# Substitutions in a minibinder against YbjN

A tryptophan lies on one of the strands that form this site, with aromatic and acidic residues around it. The target is a YbjN domain-containing protein from Alphaproteobacteria, and the binder is a helical chain of 64 residues.

Target: MVLAAGLAGQASAQSSAPMVGAHAPESVVSALRNAGYRAELDTDGNGDPMITSTFASMVSFIYFYGCNEGKDCTSLMFTTGFDSEKPWKPEDALAINRHVRFASTWLDDEGDPWISWDVATGLEGIPTGSFIYGLRKYETTVDQVADQVFGEEATE

Starting binder: MSREEILEEFKKYLKDSSSSEFQAKFFIDVVKQSGDPEKLERLFRNIVKQIKFKDEFKNFFGNF

Here is the predicted structure of the unmutated complex.
């Protein structure tokens, strides 16, 4: 008699997928949005997918790698960069790297710091919970580096 | 600089950049949600760096 109630309770499959991966760009967008982050799908200069997002109040790009003509990508690279008034020295980036995981800090040719994180997802993807766990660690490093870049300038 | 002055400078930057209209709207929306002028300036300097390298970024790393 009231059979529809039991079926309707499970129709929210859109809320989260169990797996996320570069092979399915919309799975990455959905995982980010479900975790409370902005995410917009775009295309990079090579014709591969990319995502614009925000972490620790900073804009980040997520690049898709290991693609076959813009499809079936197998890894992601999160990237966040800062224009620093005072160029960093290599040892500044190494000091961060010594104490963080899930992120690498490096310098571009202008001495400006970047933070990147590579995530291998293969063609089958990885569990969404594992992806978000690593992402939150990456976000913590973004926050730390931003504080160092801008906090030291405010003190000066 | 006041928040309004920084926002106007940012909008001028976006008009001169290679950002698409869609991407520019995303950045403006993010910037408008920033609370005070200092955080807005930080965000502006972050976005400028991201845009400058957007299409070149993969050239820094191998494509495997």

All structures and binding effects here are computed predictions, not measurements. Each round makes substitutions in the baseline, the best binder so far, and is compared with it.

## Round 1: Q50T/K58R

Problem: What does Q50T/K58R do in the binder's third helix?

Solution: Predicted binding is about the same, so the baseline stays. Threonine loses glutamine's contacts with target T79, T80 and W114 but keeps those with F61 and the G81 backbone. Arginine preserves the salt bridges to target D44 and D48 and adds hydrogen bonds to Y65.

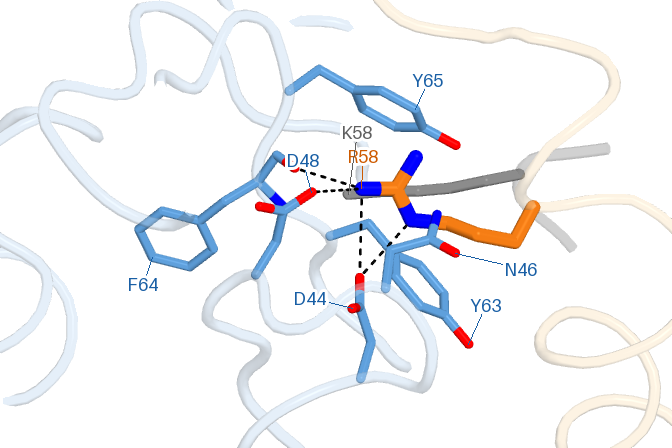
K58R near target D44, D48 and Y65, with the old side chain gray, the new one orange and target residues blue. In every panel, a dashed line is a polar contact in that particular model; only those that persist from model to model count as bonds in the text.

## Round 2: D55I

Problem: How does D55I, in the same helix, fare?

Solution: It is predicted to destabilize the complex and is dropped. Aspartate rests against target G45, whereas isoleucine finds no lasting partner. A hydrophobic group probably suits this polar loop poorly.

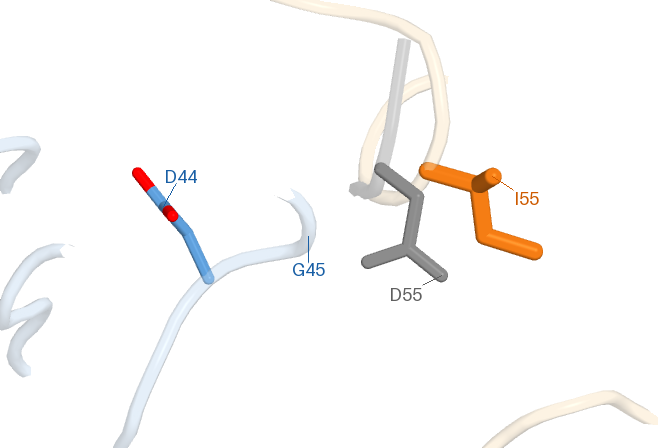
D55I with target D44 and G45.

## Round 3: V30I

Problem: Does V30I, in the second helix, matter?

Solution: Predicted stability hardly moves, and valine stays. Both side chains lie against target R38 and T54, so the extra carbon reaches nothing new.

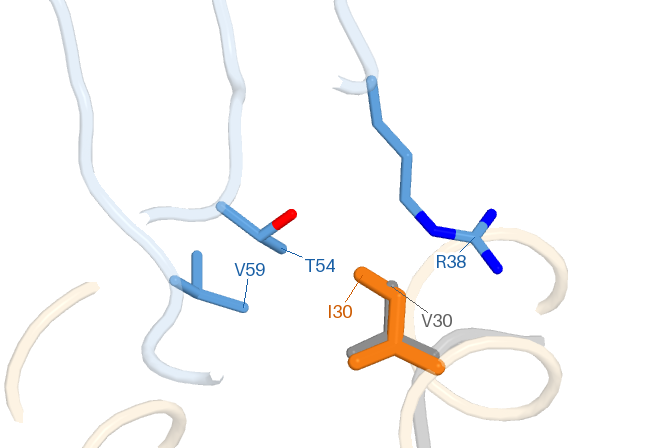
V30I with target R38, T54 and V59.

## Round 4: F53R

Problem: What follows from F53R in the third helix?

Solution: The variant is an equivalent predicted binder and is set aside. Arginine keeps phenylalanine's contact with target W114 and adds salt bridges to D108, D109 and E110. The cost of taking these charges out of water may cancel the gain.

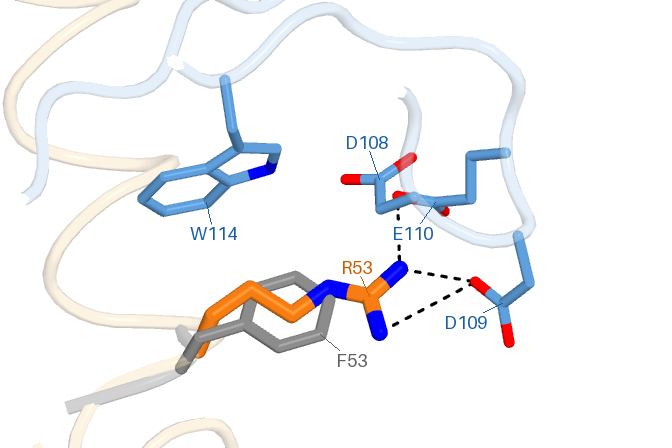
F53R with target D108, D109, E110 and W114.

## Round 5: F22Y

Problem: What is the effect of F22Y in the second helix?

Solution: The complex is predicted to be about as stable, and the baseline stands. Phenylalanine lies on target E40, while tyrosine only grazes D42, suggesting that neither ring contributes much.

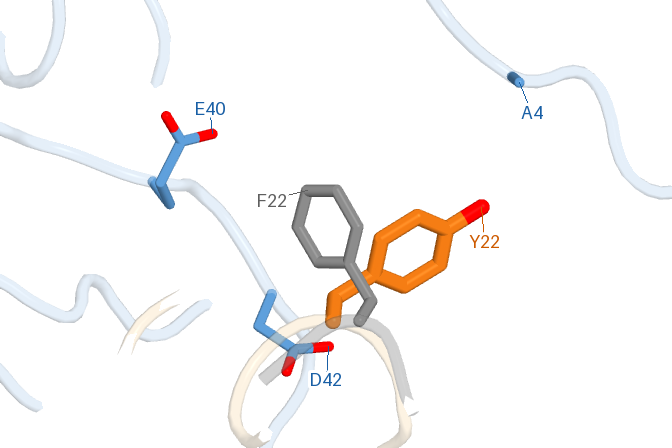
F22Y with target E40 and D42.

## Round 6: R42N

Problem: How does the third helix take R42N?

Solution: Predicted binding is essentially unchanged, and arginine remains. Asparagine still touches target F150 but loses the salt bridge to D147, which therefore seems dispensable.

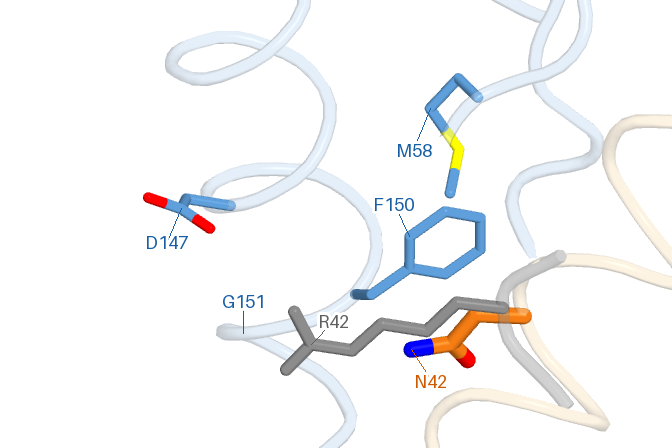
R42N with target M58, D147 and F150.

## Round 7: K58R

Problem: What does K58R do alone?

Solution: It is neutral for predicted binding and is not kept. Either residue pairs with target D44 and D48 and hydrogen-bonds to the F64 backbone, so either positive group appears to serve.

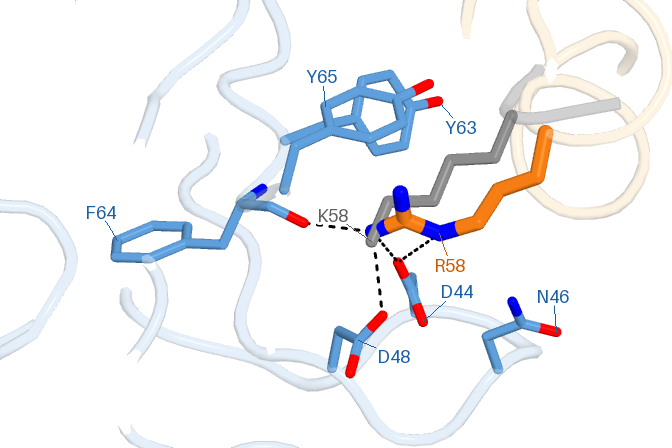
K58R with target D44, D48, F64 and Y65.

## Round 8: D29E/K49G/K52R

Problem: What comes of D29E/K49G/K52R, spanning two helices?

Solution: This is a far poorer predicted binder and is discarded. Binder K49 lies against target F82 and W114 and pairs with D108, E110 and D112. Glycine gives up those salt bridges and nearly all the packing, and also tends to weaken helices. Binder R52 trades target E110 for D83, D108 and D112, while position 29 only brushes target R38 either way. Losing K49 is the likeliest cause, though it is not tested alone.

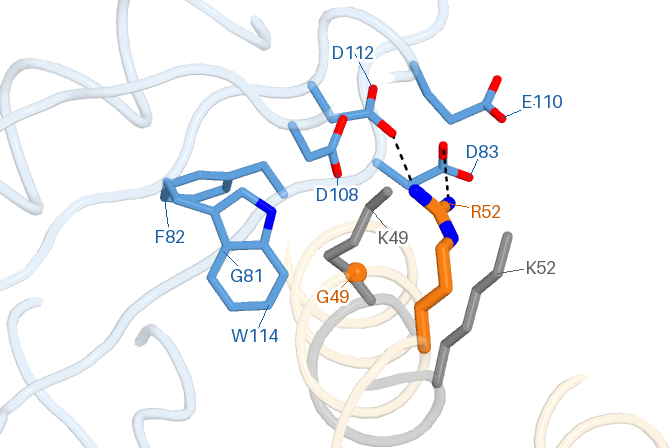
K49G/K52R with target F82, D108, E110, D112 and W114.

## Round 9: R42F

Problem: How does R42F compare with the baseline?

Solution: It is predicted to stabilize the complex and becomes the baseline. Arginine pairs with target D147 and touches F150; phenylalanine nestles among M58, F82, A146, V149 and F150. Given the neutral result with asparagine, the gain probably comes from covering this hydrophobic patch rather than from removing a charge.

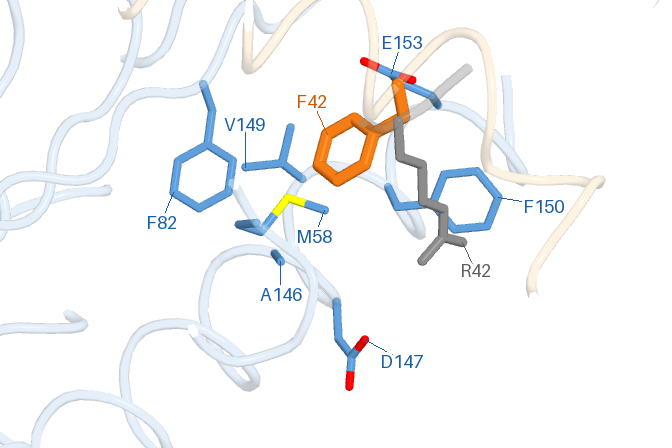
R42F with target M58, F82, A146, V149 and F150.

## Round 10: Q23R/N46W/Q50R

Problem: What happens with Q23R/N46W/Q50R, across the second and third helices?

Solution: The variant is a much poorer predicted binder and is rejected. Its placement is too uncertain to assign new contacts. In the baseline, binder Q23 hydrogen-bonds to target T52, N46 to the backbone of target V59 and G81, and Q50 to that of T79 and G81. Larger side chains may not fit, but none can be blamed individually.

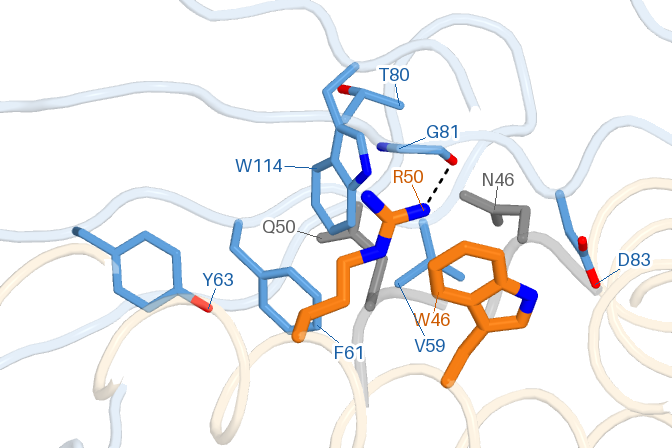
N46W/Q50R with target V59, F61, G81 and W114.

## Round 11: F22K

Problem: What difference does F22K make?

Solution: It gives a better predicted binder and is carried forward. Phenylalanine now scarcely reaches target E40, whereas lysine lies along it and hydrogen-bonds to the L41 backbone. A flexible, positive donor plausibly suits this acidic strand better than either ring.

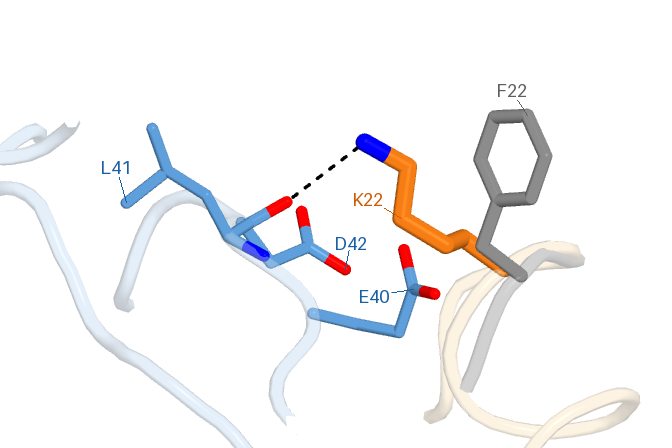
F22K with target E40, L41 and D42.

## Round 12: Q50M/F64R

Problem: What results from Q50M/F64R, in the third helix and at the C-terminus?

Solution: The pair is predicted to stabilize the complex, and both join the baseline. Methionine gives up glutamine's hydrogen bonds but packs against target V59, S60, F61, T79, T80 and W114, a surface suited to a flexible nonpolar chain. At binder position 64, a glancing contact becomes a backbone-to-backbone hydrogen bond with target G66. Either substitution could be responsible.

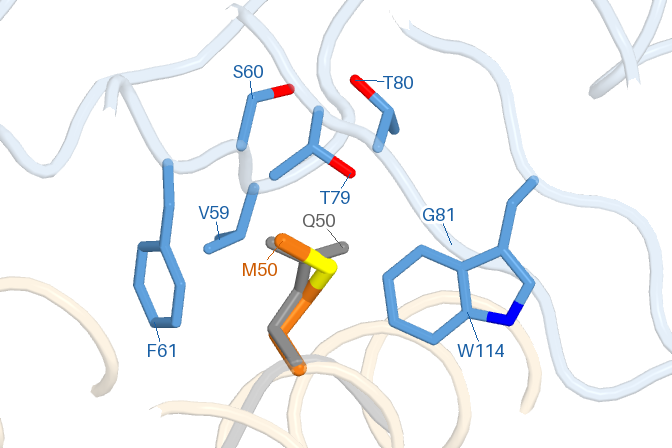
Q50M with target V59, F61, T79 and W114.

## Round 13: K39M

Problem: Does K39M, early in the third helix, alter anything?

Solution: Predicted stability stays level, and lysine is retained. Both residues touch target F150, presumably through their similar aliphatic stems.

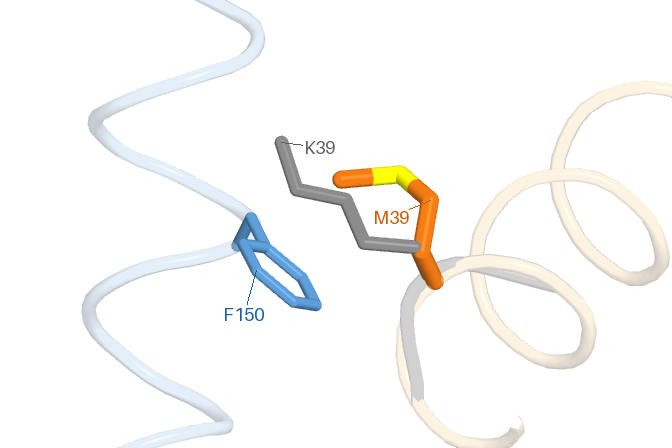
K39M with target F150.

## Round 14: Q33D/L43Q/G62Y

Problem: How does Q33D/L43Q/G62Y, spread over two helices and the tail, perform?

Solution: A better predicted binder results, and all three are kept. Leucine only skims target S57, M58 and V59, while glutamine hydrogen-bonds to the S57 backbone and rests on M58. Binder D33 and Y62 have no persistent target contact. L43Q is thus the most visible explanation, but its effect is not isolated.

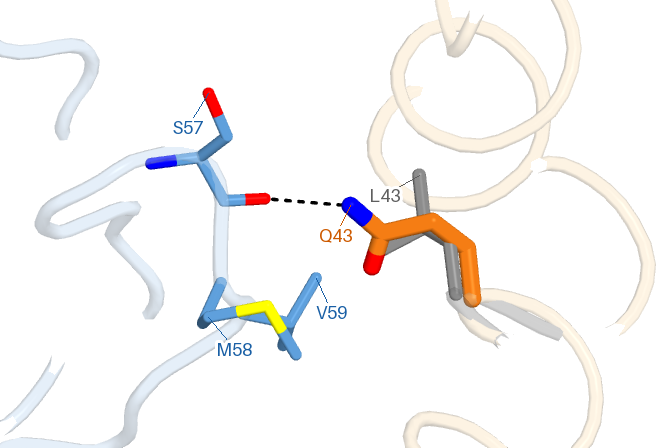
L43Q with target S57, M58 and V59.

## Round 15: N46Q

Problem: What does N46Q do midway along the third helix?

Solution: It leaves predicted binding much as it is, so asparagine stays. Both amides touch target M58 and hydrogen-bond to the D83 backbone. The longer one shifts its packing from F82 to D83.

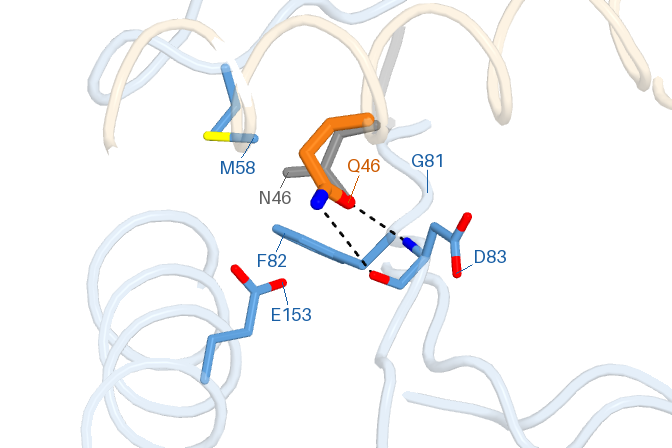
N46Q with target M58, F82 and D83.

## Round 16: E38F/N46D/I47V

Problem: How does E38F/N46D/I47V, all in the third helix, turn out?

Solution: It is predicted to destabilize the complex greatly and is dropped. Binder position 38 moves from target F150 to A154, while D46 and V47 keep their predecessors' partners. The contacts do not explain so large a loss, though a new negative charge beside target D83 may contribute.

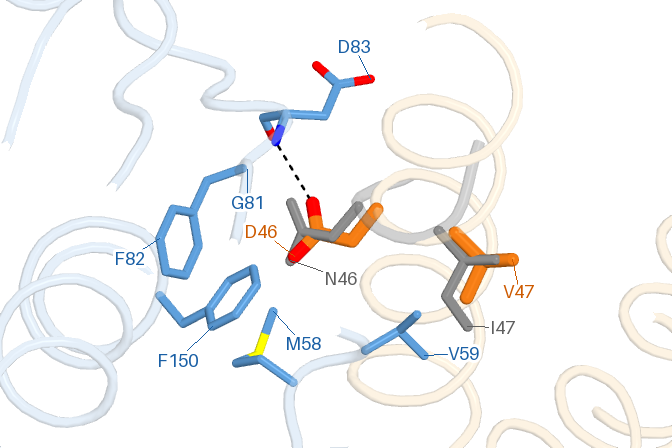
N46D/I47V with target M58, V59, F82 and D83.

## The final design

The best design is the baseline from round 14, carrying F22K/Q33D/R42F/L43Q/Q50M/G62Y/F64R. It is a far better predicted binder than the start, with a confidently modelled interface.

Final binder: MSREEILEEFKKYLKDSSSSEKQAKFFIDVVKDSGDPEKLEFQFRNIVKMIKFKDEFKNFFYNR

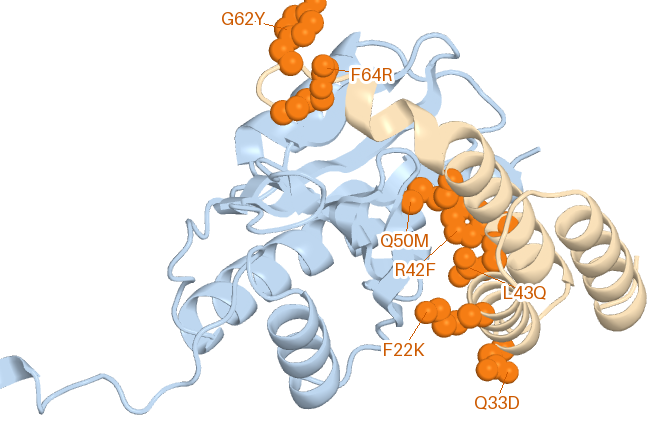
The final complex, with the target pale blue, the binder pale orange and side chains that differ from the start as orange spheres.

## What this target wants

The predictions favor nonpolar side chains over the target's hydrophobic surfaces, above all phenylalanine at binder position 42 against target M58 and F150. Binder M50 and F57 pack around target W114, and binder F26 and F27 cover neighboring strands, although those three phenylalanines are never varied.

Near the acidic residues, the favored design has positive groups: binder K22 by target E40, K49 by D108, E110 and D112, and lysine or arginine at 58 by D44 and D48. Neutral amides at binder positions 43 and 46 hydrogen-bond to the target backbone. Extra salt bridges, as at binder position 53, bring no automatic gain.

The predictions argue against isoleucine at binder position 55. They also caution against glycine at 49, tryptophan or aspartate at 46 and arginine at 50, though each of these is seen only alongside other substitutions.